The target is a YCII-related domain-containing protein from Actinomycetes, and the sequence used here may represent a single domain of it. The binding site centers on a proline-rich loop near the N-terminus, together with the strand before it and the helix after it. Residues from later in the chain border this largely nonpolar surface.

Target sequence: MSQYLLSIYQPDGPVPDAEILKPIMRELGTLNEEMKAAGAWVFAAGLYPADTATVLRPQGDDVLITDGPFTEGKEHLGGFTVVDVDDLDAALGWARRLAKIVTLPVEVRPFQH

The binder is a nanobody (VHH), starting from this sequence: EVQLVESGGRLVRTGGSLRLSCAASGFTSSIIVMGWFRQAPGKEREVVAAIWWSGSHTWHADFVKGRFTISRDNAKNTVYLQMNSLKPEDTAVYYCAAGKNGPYLAEGDIDYWGQGTQVTVSS

Predicted complex (target, then binder):
């Protein structure tokens, strides 16, 4: 059994309205219940928009604090799911379903053990 | 297959107005969202405005809010960008874009692009 981080990346641009997102959120809820039933679900959370982030950077003996996301890219981490599964193929199985539901890129990254 | 054809780009003076059009043809029933991107010389392409086919929801980037308005004519499968109070910084090639795989208009996920129409705003 190994743990994997499934990260959903969101663009900074257009925000779909709630009615457009409603069926996506319903399907995501169903997927989370299936993960729990299979014993694969560990934790999941959505994040507030990237512009709510704060970055702290070491600078000599000090720490510089700046508002905004770490990168200036067009896509930022929007949410994630941690799964506990047998191997990468099992994690990709869940991640494929997740990506199809949210229609956004999903990165699968193994945890260090 | 979907084709997008932009028109209406031209030279205008600072403070002027311009209306861009994007006519969609082909298998347009699968389109979920359409929008406008722009690319100034030496810059990355950026999203300007979006409109969703399910309802009247629209979105505008902060740098154009209050000046640009996206709209559509369902009968003609045409999307418009009304551009008011134009500034030299608005000089760019404007592209129409359409997505059919989800409700997000992210550049990497765009299914169809138009050829672009040049807008030049002189001081």
């Amino acid at each position: 059994m190994s743990q994997y981080l499934l990260s959903i990346y969101q663009p900074d641009g257009p925000v779909p309205d709630a009615e457009i997102l409603k069926p996506i959120m319903r399907e995501l809820g169903t997927l989370n219940e299936e993960m729990k039933a299979a014993g694969a679900w560990v934790f999941a959370a959505g994040l507030y928009p990237a512009d709510t982030a704060t970055v702290l950077r070491p600078q000599g003996d000090d720490v510089l604090i700046t508002d905004g996301p770490f990168t200036e890219g067009k896509e930022h981490l929007g949410g994630f799911t941690v799964v506990d599964v047998d191997d990468l193929d099992a994690a990709l199985g869940w991640a494929r379903r997740l990506a199809k539901i949210v229609t956004l890129p999903v990165e699968v990254r193994p945890f260090q053990h | 297959e979907v084709q997008l054809v932009e028109s209406g780009g031209r030279l205008v003076r600072t403070g002027g107005s311009l209306r861009l059009s994007c006519a969609a043809s082909g298998f347009t029933s699968s389109i979920i969202v359409m929008g406008w991107f722009r690319q100034a010389p030496g810059k990355e392409r950026e999203v300007v405005a979006a409109i969703w086919w399910s309802g009247s929801h629209t979105w505008h980037a902060d740098f154009v809010k209050g000046r640009f308005t996206i709209s559509r004519d369902n009968a003609k499968n045409t999307v418009y960008l009304q551009m008011n109070s134009l500034k030299p910084e608005d000089t760019a090639v404007y592209y129409c874009a359409a997505g059919k795989n989800g409700p997000y208009l992210a550049e990497g996920d765009i299914d169809y692009w138009g050829q672009g129409t040049q807008v030049t705003v002189s001081s």

All structures and binding outcomes here are predictions from computer models, not measurements. Residues are numbered sequentially along each chain, without an antibody numbering scheme.

In the starting model, the binder's CDR2 meets the target loop from Gly13 to Asp17 through Ala50, Trp52, His57 and Trp59. CDR3 residues Pro103 to Ala106 contact the same region and reach target Ile20, Ile24 and Leu104. From the framework, Val47 touches target Pro14, while Glu44 and the backbone of Arg45 engage target Lys74. Each trial is built on and compared with the current lead, initially the starting design.

## Trial 1: Y104L

The CDR3 swap Y104L is predicted to weaken binding greatly. Binder Tyr104 rests against target Pro16 and Leu104, whereas the variant cannot be placed reliably on the target. Leucine is nonpolar but shorter than tyrosine and not flat, so hydrophobicity alone appears insufficient here.

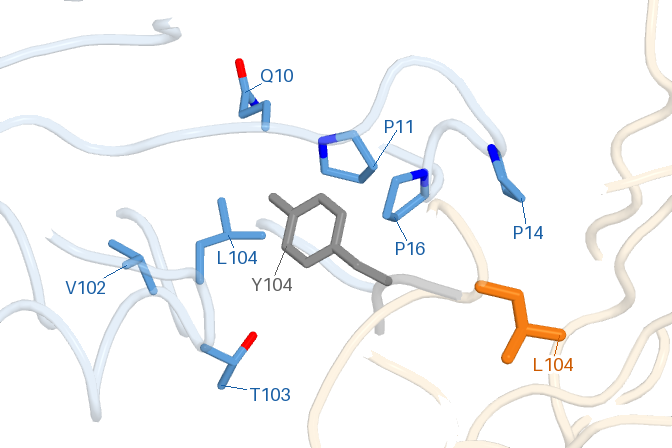
Y104L laid onto the earlier pose near target Pro16 and Leu104, with the old side chain in gray, the new one in orange and target residues in blue. Dashes in these pictures mark polar contacts in a single prediction; the discussion ignores those that don't recur across predictions.

## Trial 2: W59M/Y104H

With W59M/Y104H, the design ranks far worse. In the current lead, Trp59 of CDR2 covers target Gly13, Pro14 and Val15, and Tyr104 continues that coverage at Pro16. Both replacements are smaller and probably cover less of the loop. The variant's binding geometry is uncertain, however, and the effects of the two swaps cannot be separated.

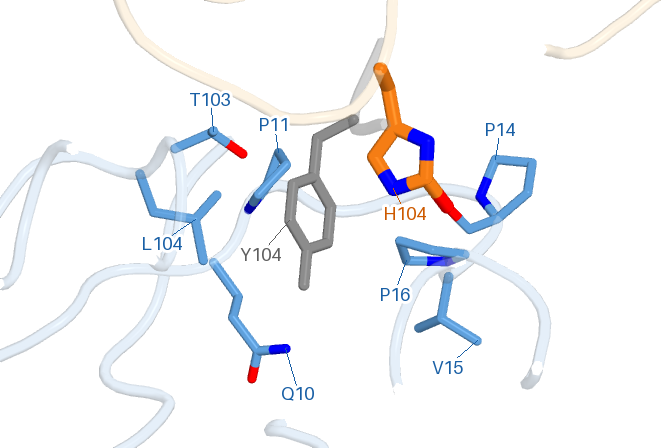
The Y104H swap, shown with target Pro14, Val15, Pro16 and Leu104.

## Trial 3: Y104T

Predicted binding is much weaker with Y104T, and the model settles on no dependable arrangement of the complex. Threonine retains a hydroxyl, but on a short, branched side chain that is unlikely to span target Pro16 and Leu104 as the tyrosine ring does.

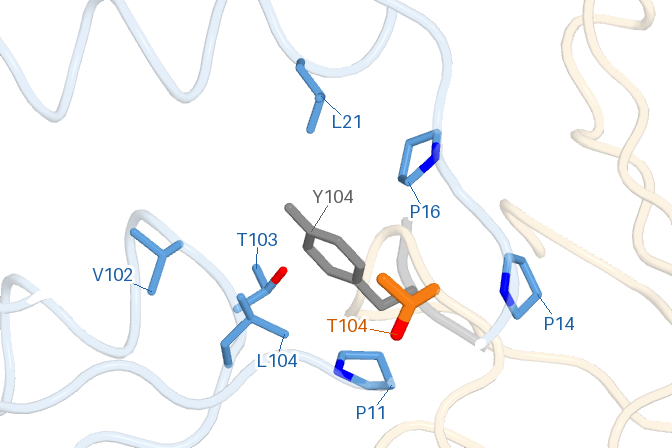
Y104T overlaid on the earlier pose, beside target Pro16, Leu21 and Leu104.

## Trial 4: W52V/A106Y

The pair W52V/A106Y is expected to reduce affinity. Trp52 in CDR2 lies across target Pro14, Val15, Pro16 and Ile20, while Ala106 in CDR3 touches target Pro11. Valine may leave the first patch underfilled, and tyrosine may crowd the second. The new contacts cannot be modeled with confidence, and either swap could be responsible.

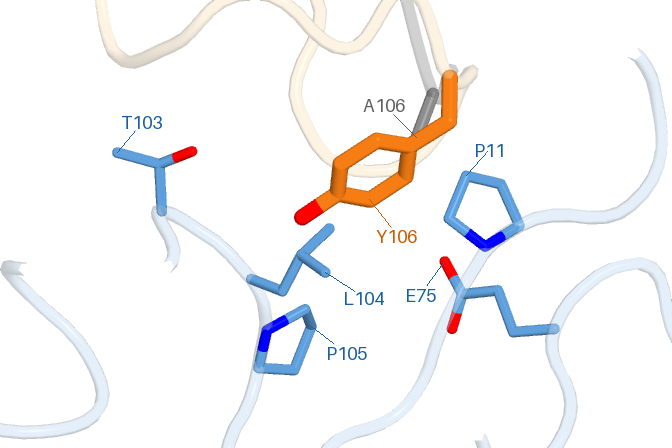
The A106Y swap near target Pro11, Glu75 and Pro105.

## Trial 5: G102Y

G102Y ranks worse than the current lead. Gly102 in CDR3 only grazes target Thr103, and the tyrosine variant has no reliable placement. A bulky ring may not fit there, or it may disturb the turn that presents binder Pro103 and Tyr104.

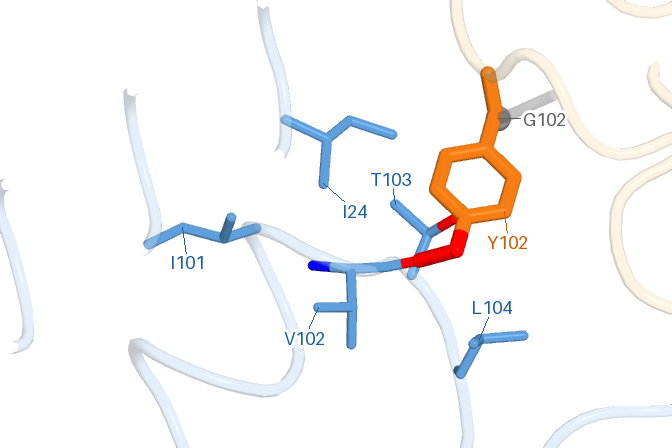
G102Y with target Ile24, Val102 and Thr103.

## Trial 6: P103V

Predicted binding is essentially unchanged by P103V. At this CDR3 position, valine contacts target Pro16, Ile20 and Ile24, just as proline does. The patch seems to accept a compact nonpolar side chain without requiring proline's backbone constraint. The swap is not kept, and the starting design remains the current lead.

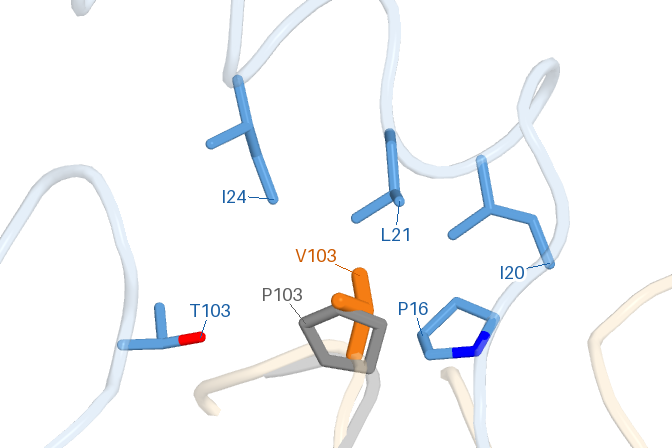
P103V beside target Pro16, Ile20 and Ile24.

## Trial 7: G55N

The CDR2 swap G55N is predicted to strengthen binding greatly. Binder Gly55 makes no persistent contact, whereas Asn55 forms a hydrogen bond with target Asp17 and leans against target Ile20. Asparagine plausibly suits this junction of loop and helix because its amide can donate a hydrogen bond to the carboxylate while its short side chain covers neighboring nonpolar surface. This variant becomes the current lead.

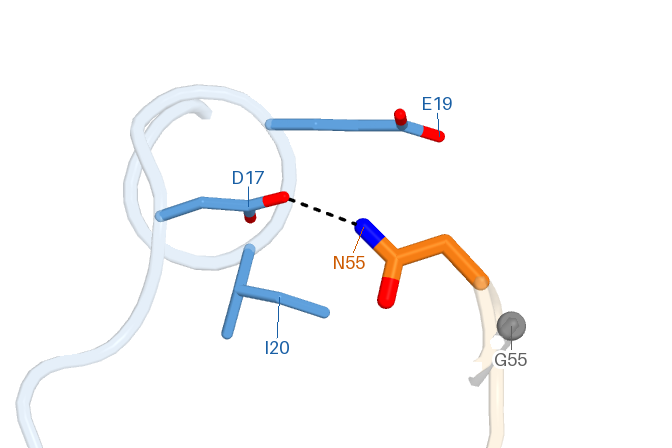
G55N with target Asp17, Glu19 and Ile20.

## Trial 8: N101S/Y104Q

Adding N101S/Y104Q sharply reduces predicted binding and leaves the binder's position uncertain. Asn101 in CDR3 has only a glancing contact with target Thr103, while Tyr104 sits against target Pro16 and Leu104. A flexible, polar glutamine is probably a poor substitute for that ring, in line with the earlier swaps there, although a cost from N101S cannot be excluded.

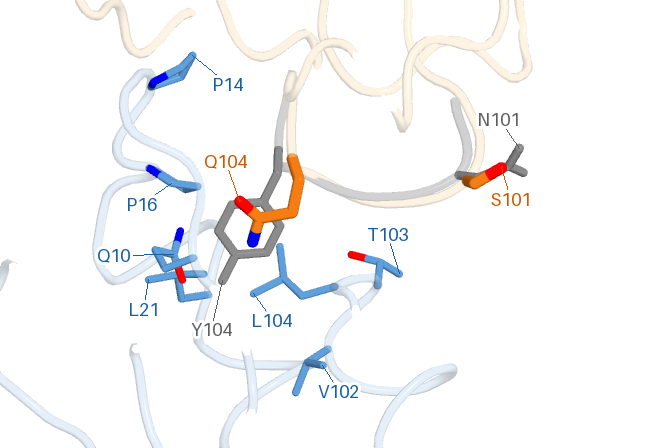
N101S/Y104Q near target Pro16, Thr103 and Leu104.

## Trial 9: Y104F

Y104F ranks far worse than the current lead. Phenylalanine keeps the ring that meets target Pro16 and Leu104 and lacks only the hydroxyl, yet it yields no trustworthy model of the complex. This suggests that ring and hydroxyl are needed together. The modeled contacts do not explain why, since they show no hydrogen bond from Tyr104 to the target.

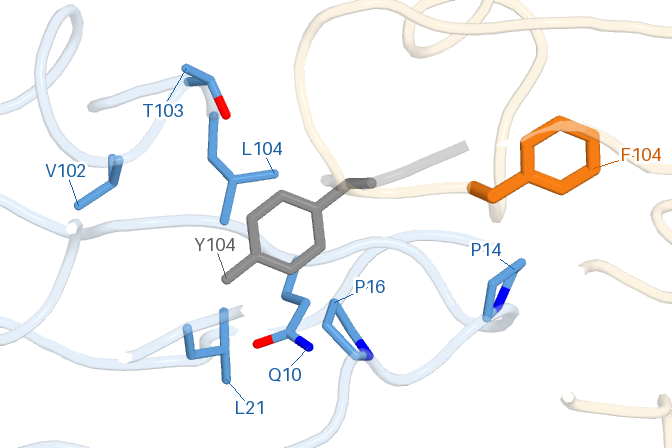
Y104F superimposed on the earlier pose, with target Gln10, Pro16 and Leu104.

## Trial 10: W59S

Predicted binding is weaker with W59S. Binder Ser59 still touches target Pro14 but loses the tryptophan's contacts with Gly13 and Val15, suggesting that the breadth of the indole ring matters. Elsewhere, binder Asp62 approaches target Asp51, a potentially repulsive pairing. Binder Tyr104 gains a contact with target Pro11 and binder Glu107 forms a salt bridge with target Lys74, but these apparently do not compensate.

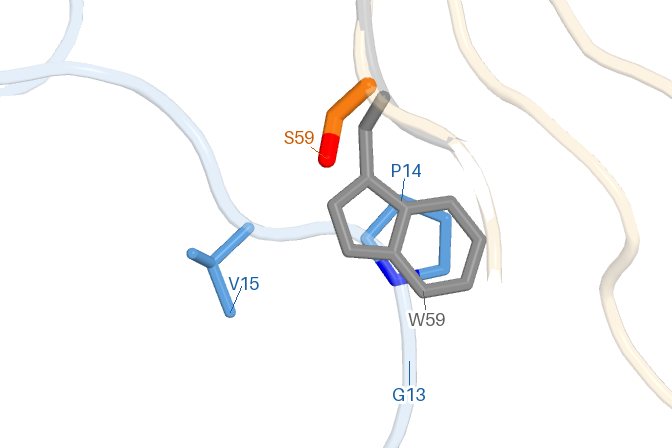
W59S beside target Gly13, Pro14 and Val15.

## Trial 11: G99K

Predicted binding is improved by G99K in CDR3. Neither glycine nor lysine makes a lasting contact with the target, so direct contacts do not explain the gain. Binder Leu105 regains the contact with target Pro14 seen in the starting model, which may reflect an effect on the shape of CDR3. The current lead now carries G55N/G99K.

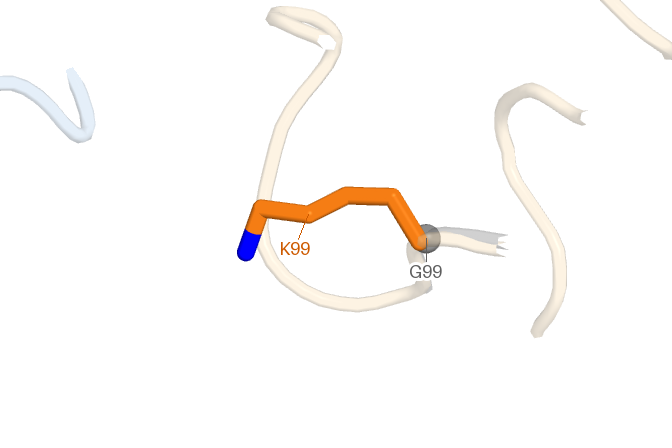
The G99K swap, with no target residue near enough to be drawn.

## Trial 12: Y104V

Y104V is expected to reduce affinity severely. Binder Val104 stays against target Leu104 and picks up Pro11, but loses target Pro16, as does binder Pro103. Target Lys74 gains a backbone hydrogen bond from binder Arg45 and a salt bridge with binder Glu107. A reasonable reading is that these peripheral polar contacts cannot replace the fit of tyrosine at the center.

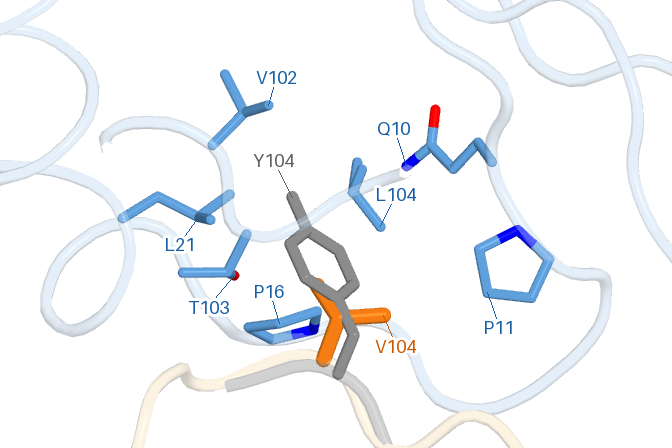
Y104V with target Pro11, Pro16 and Leu104.

## Trial 13: L105W

With L105W in CDR3, predicted binding is much weaker. Leucine and tryptophan both contact target Pro14, so the contacts alone do not account for the drop. The larger, stiffer side chain may be hard to accommodate within the binder's own loop.

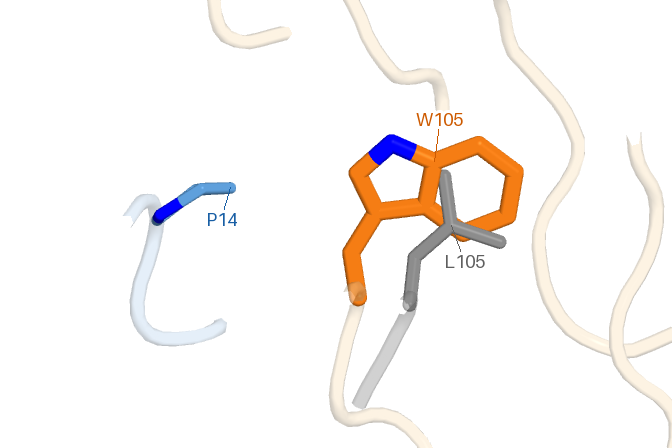
L105W next to target Pro14.

## Trial 14: N101S/L105R

The N101S/L105R variant ranks far worse, and its docking is unresolved. In the current lead, Asn101 brushes target Thr103 and Leu105 lies against target Pro14. Arginine would bring a long, charged side chain to that nonpolar ring, a plausible penalty. Neither swap is tested alone, however, so the loss belongs to the pair.

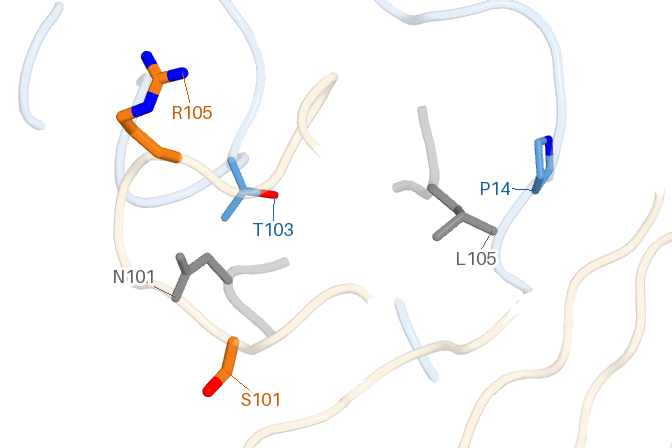
N101S/L105R laid onto the earlier pose, with target Pro14 and Thr103.

## Trial 15: W52K

W52K is predicted to weaken binding drastically. Binder Trp52 spans target Pro14, Val15, Pro16 and Ile20, and no convincing bound arrangement emerges with lysine. Aromatic faces stack well against prolines, so the likely problem is the exchange of a broad ring for a narrow chain whose charge is costly to bury.

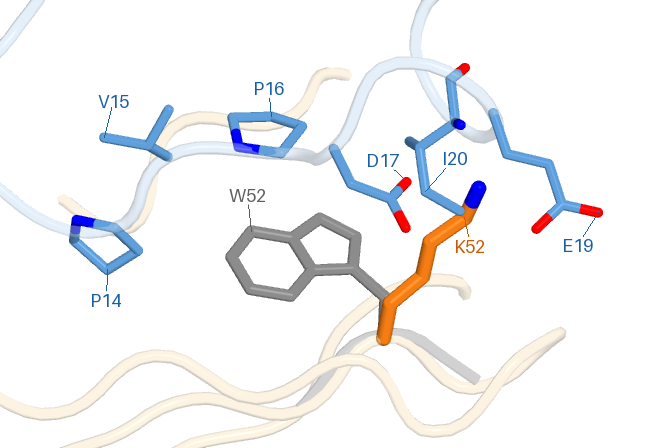
W52K overlaid on the earlier pose, near target Pro14, Val15, Pro16 and Ile20.

## Trial 16: W52D/W59I

Predicted binding is greatly reduced by W52D/W59I. In the current lead, Trp52 covers target Pro14 to Pro16 and Ile20, and Trp59 covers Gly13 and Pro14. The variant is too uncertainly placed for new contacts to be read. The individual effects are unknown, but the result agrees with the other trials at these positions, in which every design lacking either tryptophan ranks worse.

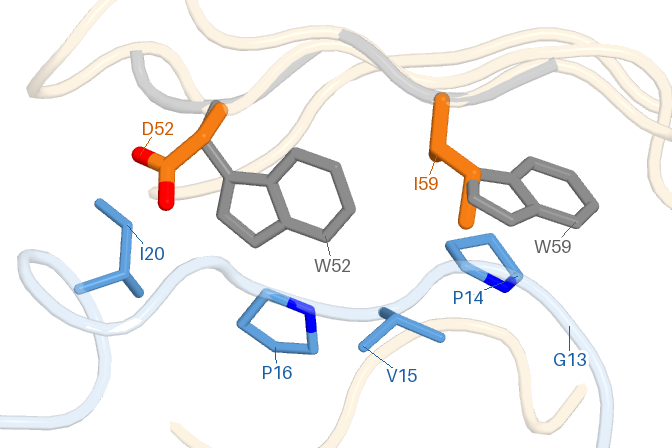
W52D/W59I superimposed on the earlier pose, with target Gly13 to Pro16 and Ile20.

## Trial 17: G102S/I110V

The CDR3 pair G102S/I110V is expected to enhance affinity. Where binder Gly102 scarcely reaches target Thr103, Ser102 sits against it and forms a hydrogen bond. Binder position 110 makes no stable target contact as either isoleucine or valine, and binder Leu105 loses its contact with target Pro14.

Serine offers the more visible explanation, since it seems small enough to fit where tyrosine may not while giving the threonine a polar partner. No variant isolates it, though, so I110V may also contribute. Both swaps are kept.

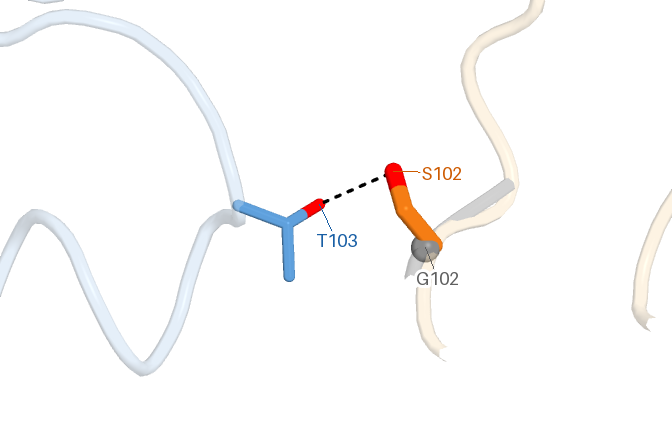
The G102S swap beside target Thr103.

## What this target wants from a binder

The best design carries G55N/G99K/G102S/I110V. It ranks far better than the start, and its interface is modeled with confidence.

Final sequence: EVQLVESGGRLVRTGGSLRLSCAASGFTSSIIVMGWFRQAPGKEREVVAAIWWSNSHTWHADFVKGRFTISRDNAKNTVYLQMNSLKPEDTAVYYCAAKKNSPYLAEGDVDYWGQGTQVTVSS

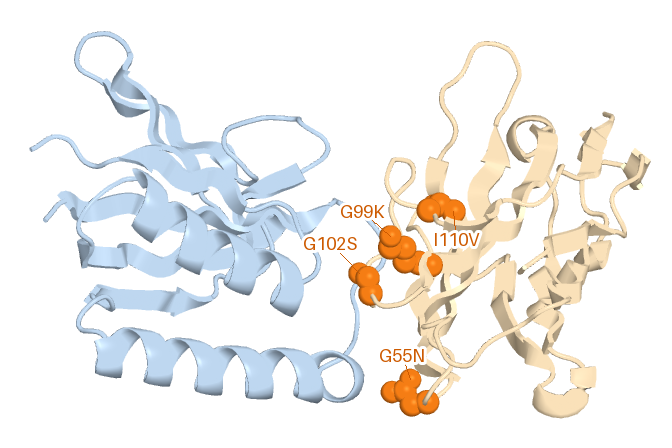
The whole final complex, with the target in pale blue, the binder in pale orange and the side chains changed by G55N/G99K/G102S/I110V as orange spheres.

The predictions favor broad aromatic side chains against the target's proline-rich loop. Binder Trp52 and Trp59 cover it from CDR2, and Tyr104 spans target Pro16 and Leu104 from CDR3. The preference for tyrosine is narrow, as even phenylalanine ranks far worse. Binder position 103 is more tolerant, taking either proline or valine against target Pro16, Ile20 and Ile24.

Around this core, the predictions favor small polar side chains with a partner in reach: binder Asn55 for target Asp17 and, with less certainty, Ser102 for target Thr103, tested only alongside Val110. Binder Lys99 is also favored, apparently indirectly. The final model retains the hydrogen bond from binder His57 to the backbone of target Val15 and the salt bridge from binder Glu44 to target Lys74, although no swap tests them.

The predictions argue against shrinking the core aromatics, placing a charge at binder position 52, or adding a bulky ring at binder position 102 or 105. They reward keeping the aromatic core intact and adding short-range hydrogen bonds at its edge.